The target was a response regulator from Sphaerotilaceae, possibly a single domain of it, and the binder was a 112-residue nanobody.

Target sequence: MNTTDAALPVLVVGADRATAELLREWLADSGCAVEEDPSRGSGPGRYALIVVDVPYPRQGKTEPLQRMAHEYPGTPVIALSPTFHPSVEPSGEAARALGVHAVLPKPLHRGTLVAAAHRLLQLPPPPP

Starting design: EVQLVESGGGLVQAGGSLRLSCVASGITVSTAFLAWYRQPPGNERDWVATIFRTRITYADSVKGRFTVSRDNAKNTLYLQMNSLEPEDTATYYCWDLARRIWGQGTLVTVSS

In silico complex, binder last:
Amino acid sequence: MNTTDAALPVLVVGADRATAELLREWLADSGCAVEEDPSRGSGPGRYALIVVDVPYPRQGKTEPLQRMAHEYPGTPVIALSPTFHPSVEPSGEAARALGVHAVLPKPLHRGTLVAAAHRLLQLPPPPP
Amino acid sequence: EVQLVESGGGLVQAGGSLRLSCVASGITVSTAFLAWYRQPPGNERDWVATIFRTRITYADSVKGRFTVSRDNAKNTLYLQMNSLEPEDTATYYCWDLARRIWGQGTLVTVSS
């Protein structure tokens, strides 16, 4: 109940149950608490990081990313999609084109997810 | 116990400047995820600015006029407000994101 370390809230949008559970498990060791639905008082400054699962970022299917940028200006966003190349640079051209801070291909790998989260949260790099 | 205490509000004429303080206890300001919000009379709280480590972000309505800074020795977060407009009239709050804790607020009134 009472801890000396508060958890950084991370919003997860559009992920299925399995993906959300992986994100919750993998980010817990980084001091993060995953929320899947915004609680009362949502809006800018409420989350340290947002992860958006965009299964098909085809034409017109990036609306959730635009909505997050509008509702949470200044909050870093990671986009997940099975359509990103496995070798995509997380903070490269694809991220810039989508207006997000990082992109990660699915299936997710713990190491790449945690590294991206630590970089965007400005935490120390995770141990090898 | 964790507390955030705002001060420095008051009455100021349009075009003027004011500096708000948020003194923290039980929280280390240099590493905390902190924000300034404001609540205009009769309205919901609006985000003003966020600071976390080296990242500082501002709402478009205040960008270029407001500046956030910290004094780690005094464990204090500041909001420097310049070129104040009547629309900046609000109660200003300090917020700790991780702990979901608000300060009591400090009232800023900007007269025309």

All structures and binding effects here were computed, not observed. Residues are numbered sequentially along each chain, without an antibody numbering scheme.

In the starting model, F33 of CDR1 lay against target L8 and A48, while framework residues Y37 and W47 met target P44. CDR2 reached target G74, P76 and the stretch from L120 to Q122. In CDR3, L97 covered target P9 and G45 to Y47, A98 and R99 rested on target A6, and R100 formed a salt bridge with target E35. Each trial was built on and compared with the best design so far, called the reference.

## Trial 1: F52P

F52P replaced a CDR2 ring that rested on L121, in a target helix. The mutation was predicted to make the binder less sticky toward the target. No reliable pose emerged. Proline offers less nonpolar reach and constrains the backbone, and either could have mattered.

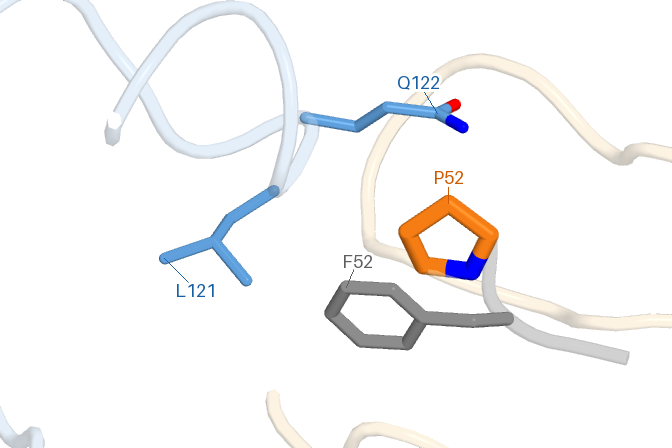
F52P is shown near target L121 and Q122, with the old side chain gray, the new one orange and target residues blue. Dashes in these pictures mark polar contacts in a single prediction; the text counts only contacts that most of the models share.

## Trial 2: A98G

A98G removed the methyl group of a CDR3 residue that lay against target A6. Predicted affinity improved, and this variant became the reference. G98 made a backbone-to-backbone hydrogen bond with target A7, suggesting that glycine let the chains approach more closely. Binder R99 gained a hydrogen bond to target N2, and binder R55 switched its backbone partner from target L120 to A48.

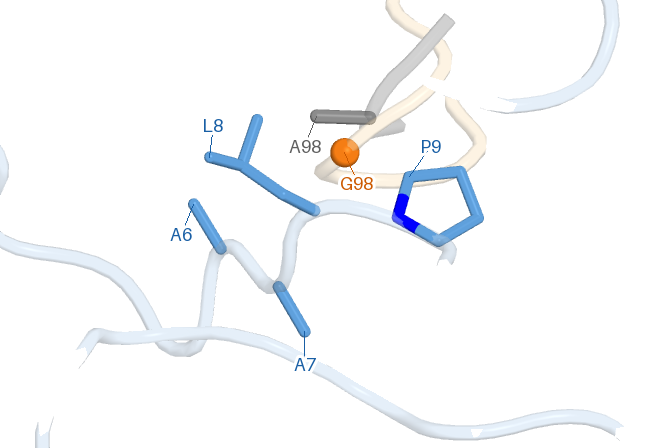
A98G is shown beside target A6, A7, L8 and P9.

## Trial 3: R53N

R53N shortened and neutralized a CDR2 side chain that leaned on target Q122. The variant behaved in the model as a severely compromised binder. It could not be placed with confidence; asparagine may have been too short to reproduce the packing of arginine.

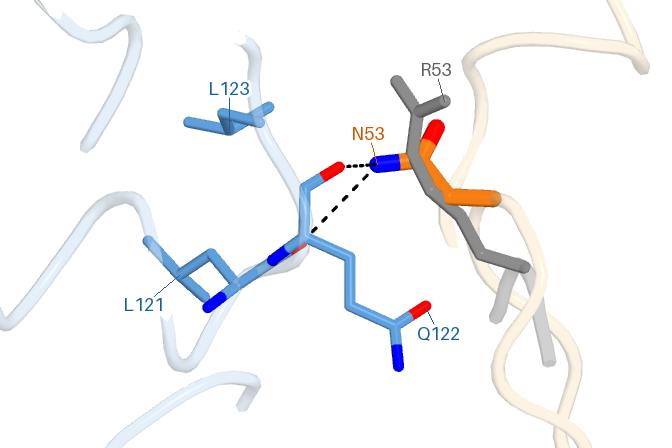
R53N is shown with target L121, Q122 and L123.

## Trial 4: T28S and T57D

T28S changed a CDR1 residue with no steady target contact, and T57D put an acid in CDR2 where threonine had rested on target G74. The computed outcome was positive for binding, and both mutations entered the reference.

S28 still made no steady contact, and D57 only grazed G74. Elsewhere, binder T50, R55 and L97 gained hydrogen bonds to the target's G45 backbone, Y47 backbone and R46, respectively. The backbone bonds from binder T54 to target Q122 and binder G98 to target A7 disappeared, as did R55's packing on target P76. A better fit along the G45 to Y47 loop may explain the gain, but neither mutation could be credited alone.

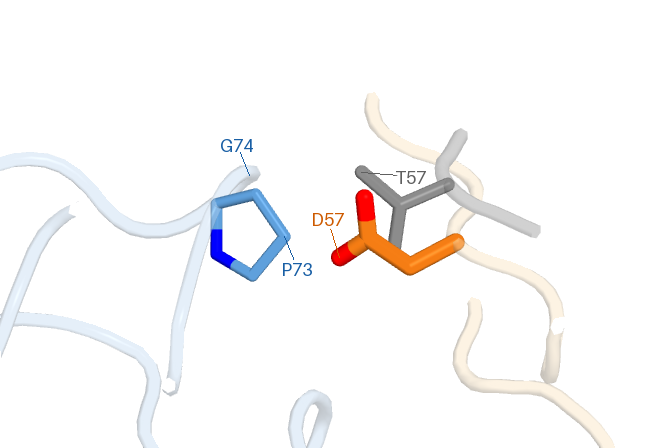
T57D is shown near target P73 and G74.

## Trial 5: F52S and G98N

F52S removed the ring that now lay on target L8 and L121, while G98N added a side chain where glycine skimmed target A7 and P9. The complex was predicted to bind far less tightly than the reference. With no dependable pose, lost nonpolar packing and crowding in CDR3 were both plausible causes.

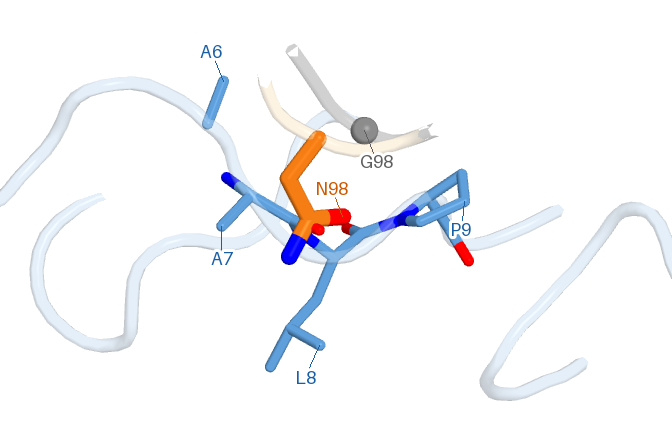
G98N is shown near target A6 to P9, with the variant laid onto the earlier design's pose.

## Trial 6: F33L

F33L exchanged the CDR1 ring that spanned target P9, R46, Y47 and A48 for a smaller, branched side chain. This left the modelled binder much less sticky, and its position was uncertain. Leucine kept the nonpolar character, so the site probably needed the breadth of a flat ring to bridge the target's strand and loop.

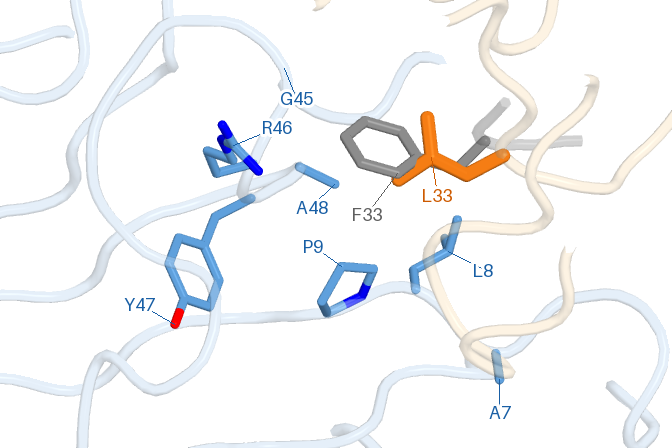
F33L is shown among target A7 to P9 and G45 to A48.

## Trial 7: T50D

T50D introduced a charge at a CDR2 threonine that hydrogen-bonded to the backbone of target G45. Predicted affinity fell sharply, and no convincing pose was found. Threonine's hydroxyl can donate a hydrogen bond, whereas charged aspartate cannot and is costly to bury, which may account for the loss.

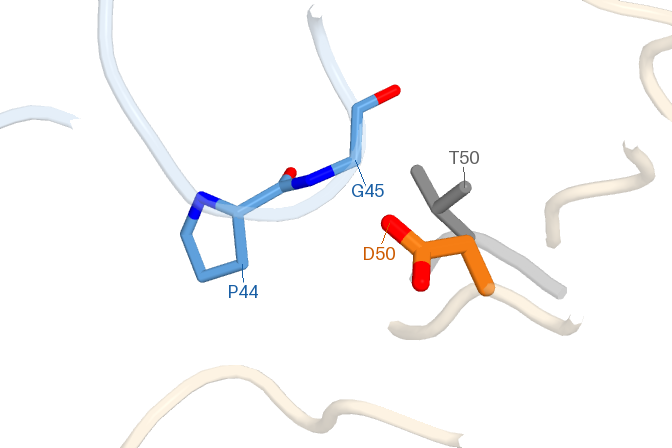
T50D is shown next to target P44 and G45.

## Trial 8: T50L

T50L put a larger, nonpolar side chain in place of the same threonine bonded to target G45. The variant was modelled as a compromised binder. L50 hardly reached G45, binder F33 lost target P9 and R46, and binder R55 lost its bond to target Y47. The T54 and G98 backbone bonds lost in trial 4 returned, and R55 settled against target T75, evidently without compensating. Together with T50D, this suggested a need for a small, neutral hydrogen-bonding group.

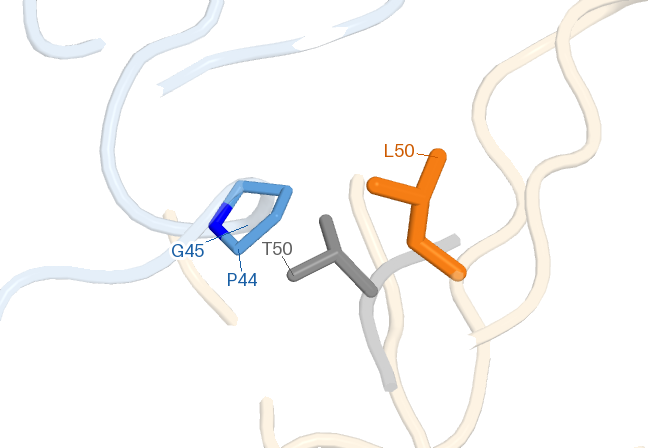
T50L is shown next to target P44 and G45.

## Trial 9: F52A

F52A cut the ring lying on target L8 and L121 back to a methyl group. The computed outcome was strongly negative for binding, with no trustworthy pose. Like proline and serine before it, alanine probably could not cover the leucines. Removing the ring was enough for a large loss without any change at binder position 98.

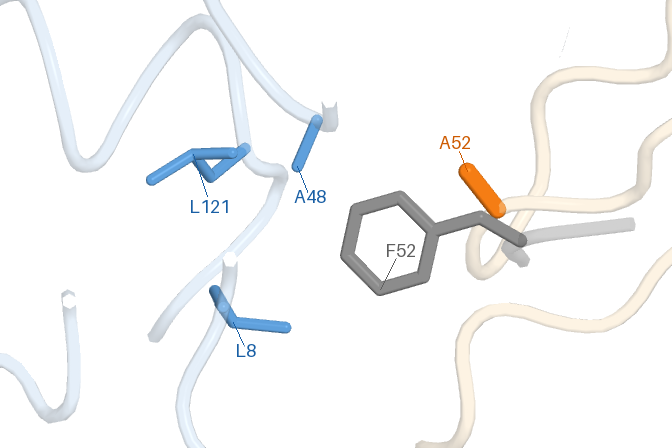
F52A is shown with target L8, A48 and L121.

## Trial 10: R53F

R53F substituted an aromatic ring for the arginine resting on target Q122. The complex was expected to bind far less tightly than the reference, and its pose remained unresolved. Bulk alone apparently did not replace a long, flexible, charged side chain beside this polar residue.

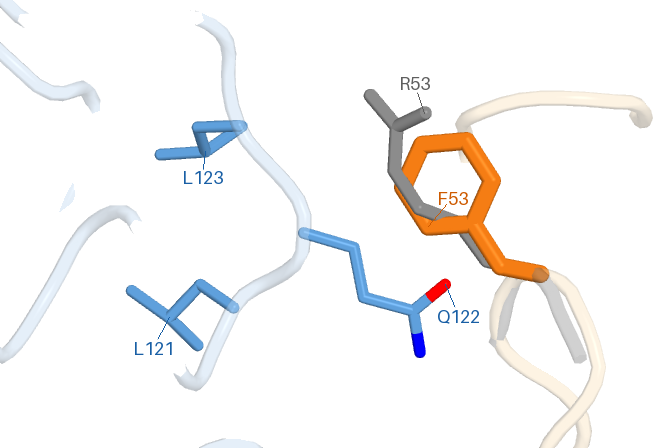
R53F is shown near target L121 to L123, with the variant laid onto the earlier design's pose.

## Trial 11: F52Y

F52Y added a hydroxyl to the ring covering target L8 and L121. The mutation made the binder stickier in the prediction and was carried into the reference. Y52 kept the packing on both leucines and hydrogen-bonded to the L121 backbone, while binder R55 gained packing on target T75. Tyrosine likely helped by adding a polar anchor while preserving the nonpolar surface that smaller replacements had lacked.

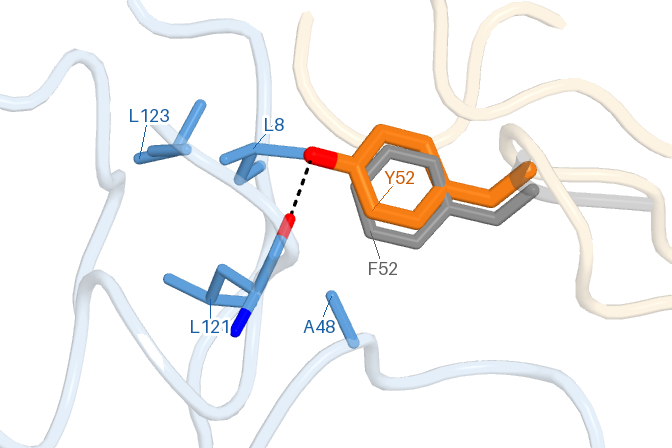
F52Y is shown with target L8, A48, L121 and L123.

## Trial 12: G98R

G98R placed a long, charged side chain where glycine lightly brushed target A6 to P9 and R46. Computed affinity dropped far below that of the reference.

R98 hydrogen-bonded to the target's A6 backbone and lay against A6 and L8, and binder R55, D57 and L97 gained packing. However, binder F33 lost target R46, and the bonds from binder T50 to target G45 and binder R55 to target T75 broke. Making room for arginine seemed to displace contacts worth more than those it added.

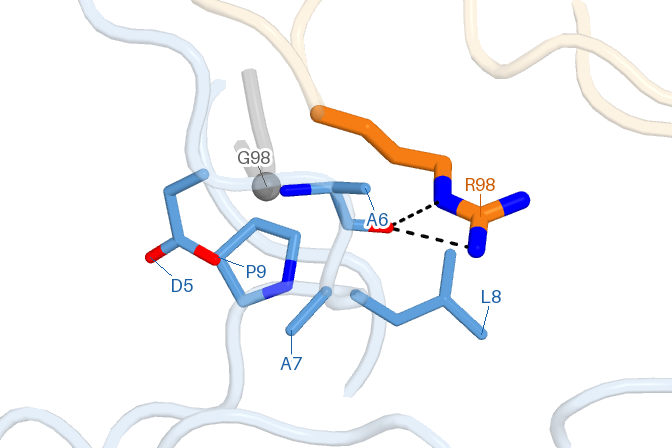
G98R is shown along target D5 to P9.

## Trial 13: R55I and G98A

R55I replaced a CDR2 arginine that hydrogen-bonded to the target's Y47 backbone and both bonded to and rested on target T75. G98A restored the starting alanine near target A6 to P9. The variant was predicted to be a badly compromised binder and had no clear pose. Isoleucine could not make those side-chain bonds, but alanine had also fared worse than glycine earlier, so the contributions could not be separated.

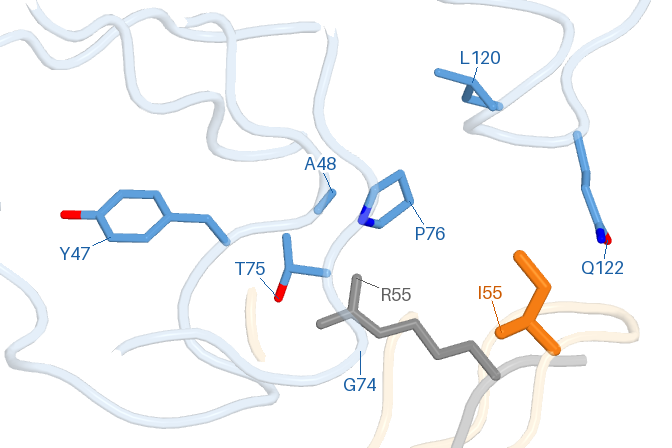
R55I is shown among target Y47, A48, G74 to P76, L120 and Q122.

## Trial 14: L97E and G98W

L97E put an acid at a leucine that lay against target R46 and bonded to it through its own backbone. G98W added a large ring at the neighboring glycine, close to target L8 and P9. The computed outcome was heavily negative, and no reliable placement emerged. Glutamate might in principle pair with R46, but lost leucine packing, crowding by tryptophan or both may have outweighed that.

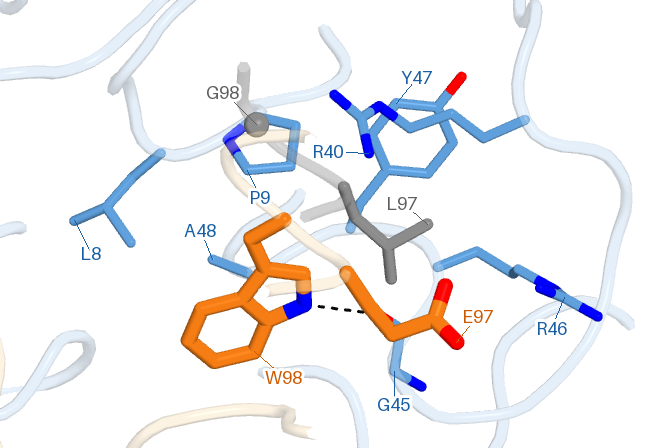
L97E and G98W are shown near target L8, P9, R40 and G45 to A48.

## Trial 15: R53Q

R53Q exchanged the arginine on target Q122 for a neutral amide. The modelled complex bound less tightly than the reference. Q53 still rested on Q122 and added a hydrogen bond to its backbone, but binder Y37 lost packing on target S42 and binder L97 lost its bond to target R46. The local contacts did not explain the decline. Since asparagine and phenylalanine had also failed, arginine's length or charge probably mattered.

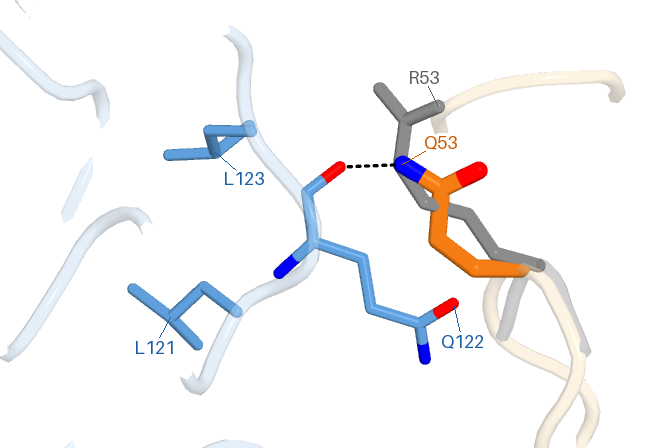
R53Q is shown with target L121, Q122 and L123.

## Trial 16: R100D

R100D reversed the charge of a CDR3 arginine that now sat near the like-charged target R46. The mutation was predicted to leave the binder far less sticky. D100 found no steady partner. Binder Y37 lost its hold on target S42 and binder W47 left target G45, although binder D57 met target P44 and binder L97 bonded to target R40. The framework's grip apparently shifted, with no salt bridge at position 100 in return.

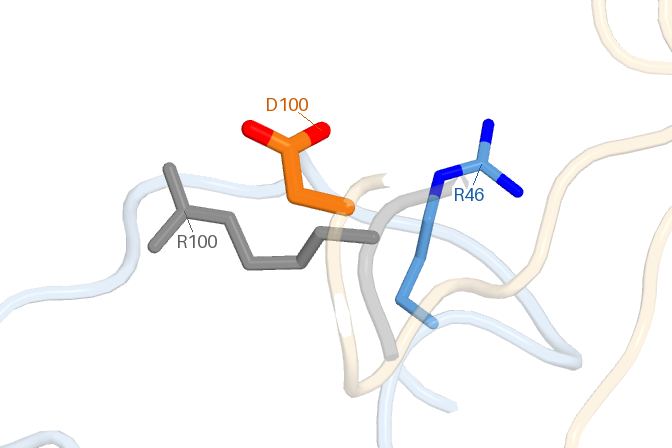
R100D is shown near target R46.

## Trial 17: T50I and R100K

T50I removed the hydroxyl of the threonine that bonded to and rested on target G45, and R100K shortened the basic side chain near target R46. Predicted affinity diminished greatly. I50 kept the packing but not the hydrogen bond, while K100 formed a salt bridge with target E35. Binder Y37 lost target S42, and binder L97 lost its bond to target R46. The result fitted the earlier losses at position 50, though lysine may have contributed.

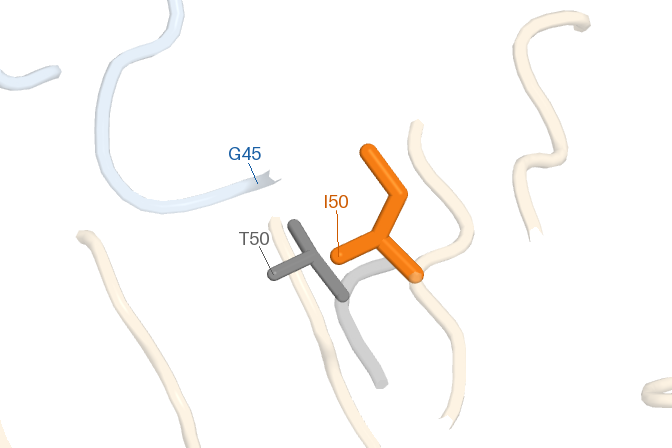
T50I is shown beside target G45.

## The best design

The best design came from trial 11 and carried T28S, F52Y, T57D and A98G. It was predicted to bind far better than the start, with a confidently modelled interface.

Final sequence: EVQLVESGGGLVQAGGSLRLSCVASGISVSTAFLAWYRQPPGNERDWVATIYRTRIDYADSVKGRFTVSRDNAKNTLYLQMNSLEPEDTATYYCWDLGRRIWGQGTLVTVSS

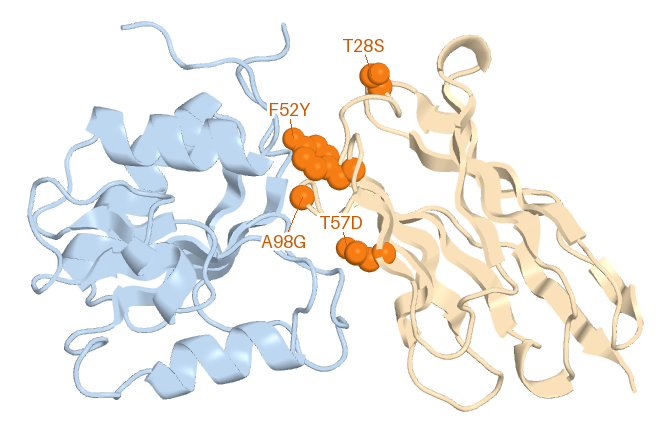
The final complex is shown with the target pale blue, the binder pale orange and the side chains that differ from the start as orange spheres.

## What the predictions favored

The predictions favored aromatic rings at binder positions 33 and 52: phenylalanine across target L8, P9 and R46 to A48, and tyrosine on target L8 and L121, with its hydroxyl reaching the backbone. Along the target's S42 to Y47 loop, they favored the small hydroxyl side chain of T50. Binder Y37, W47, R55 and L97 also held this loop, but none was changed alone. Glycine was preferred at position 98, beside the target's N-terminal stretch, and arginine at position 53, against target Q122. Arginine also beat aspartate at position 100, despite the nearby target R46.

The changes to avoid were shrinking either ring, putting an acid or a larger nonpolar group at position 50, adding bulk at position 98, and replacing R53 or reversing the charge of R100. A new local contact did not pay in these models when the hold on the target's S42 to Y47 loop loosened.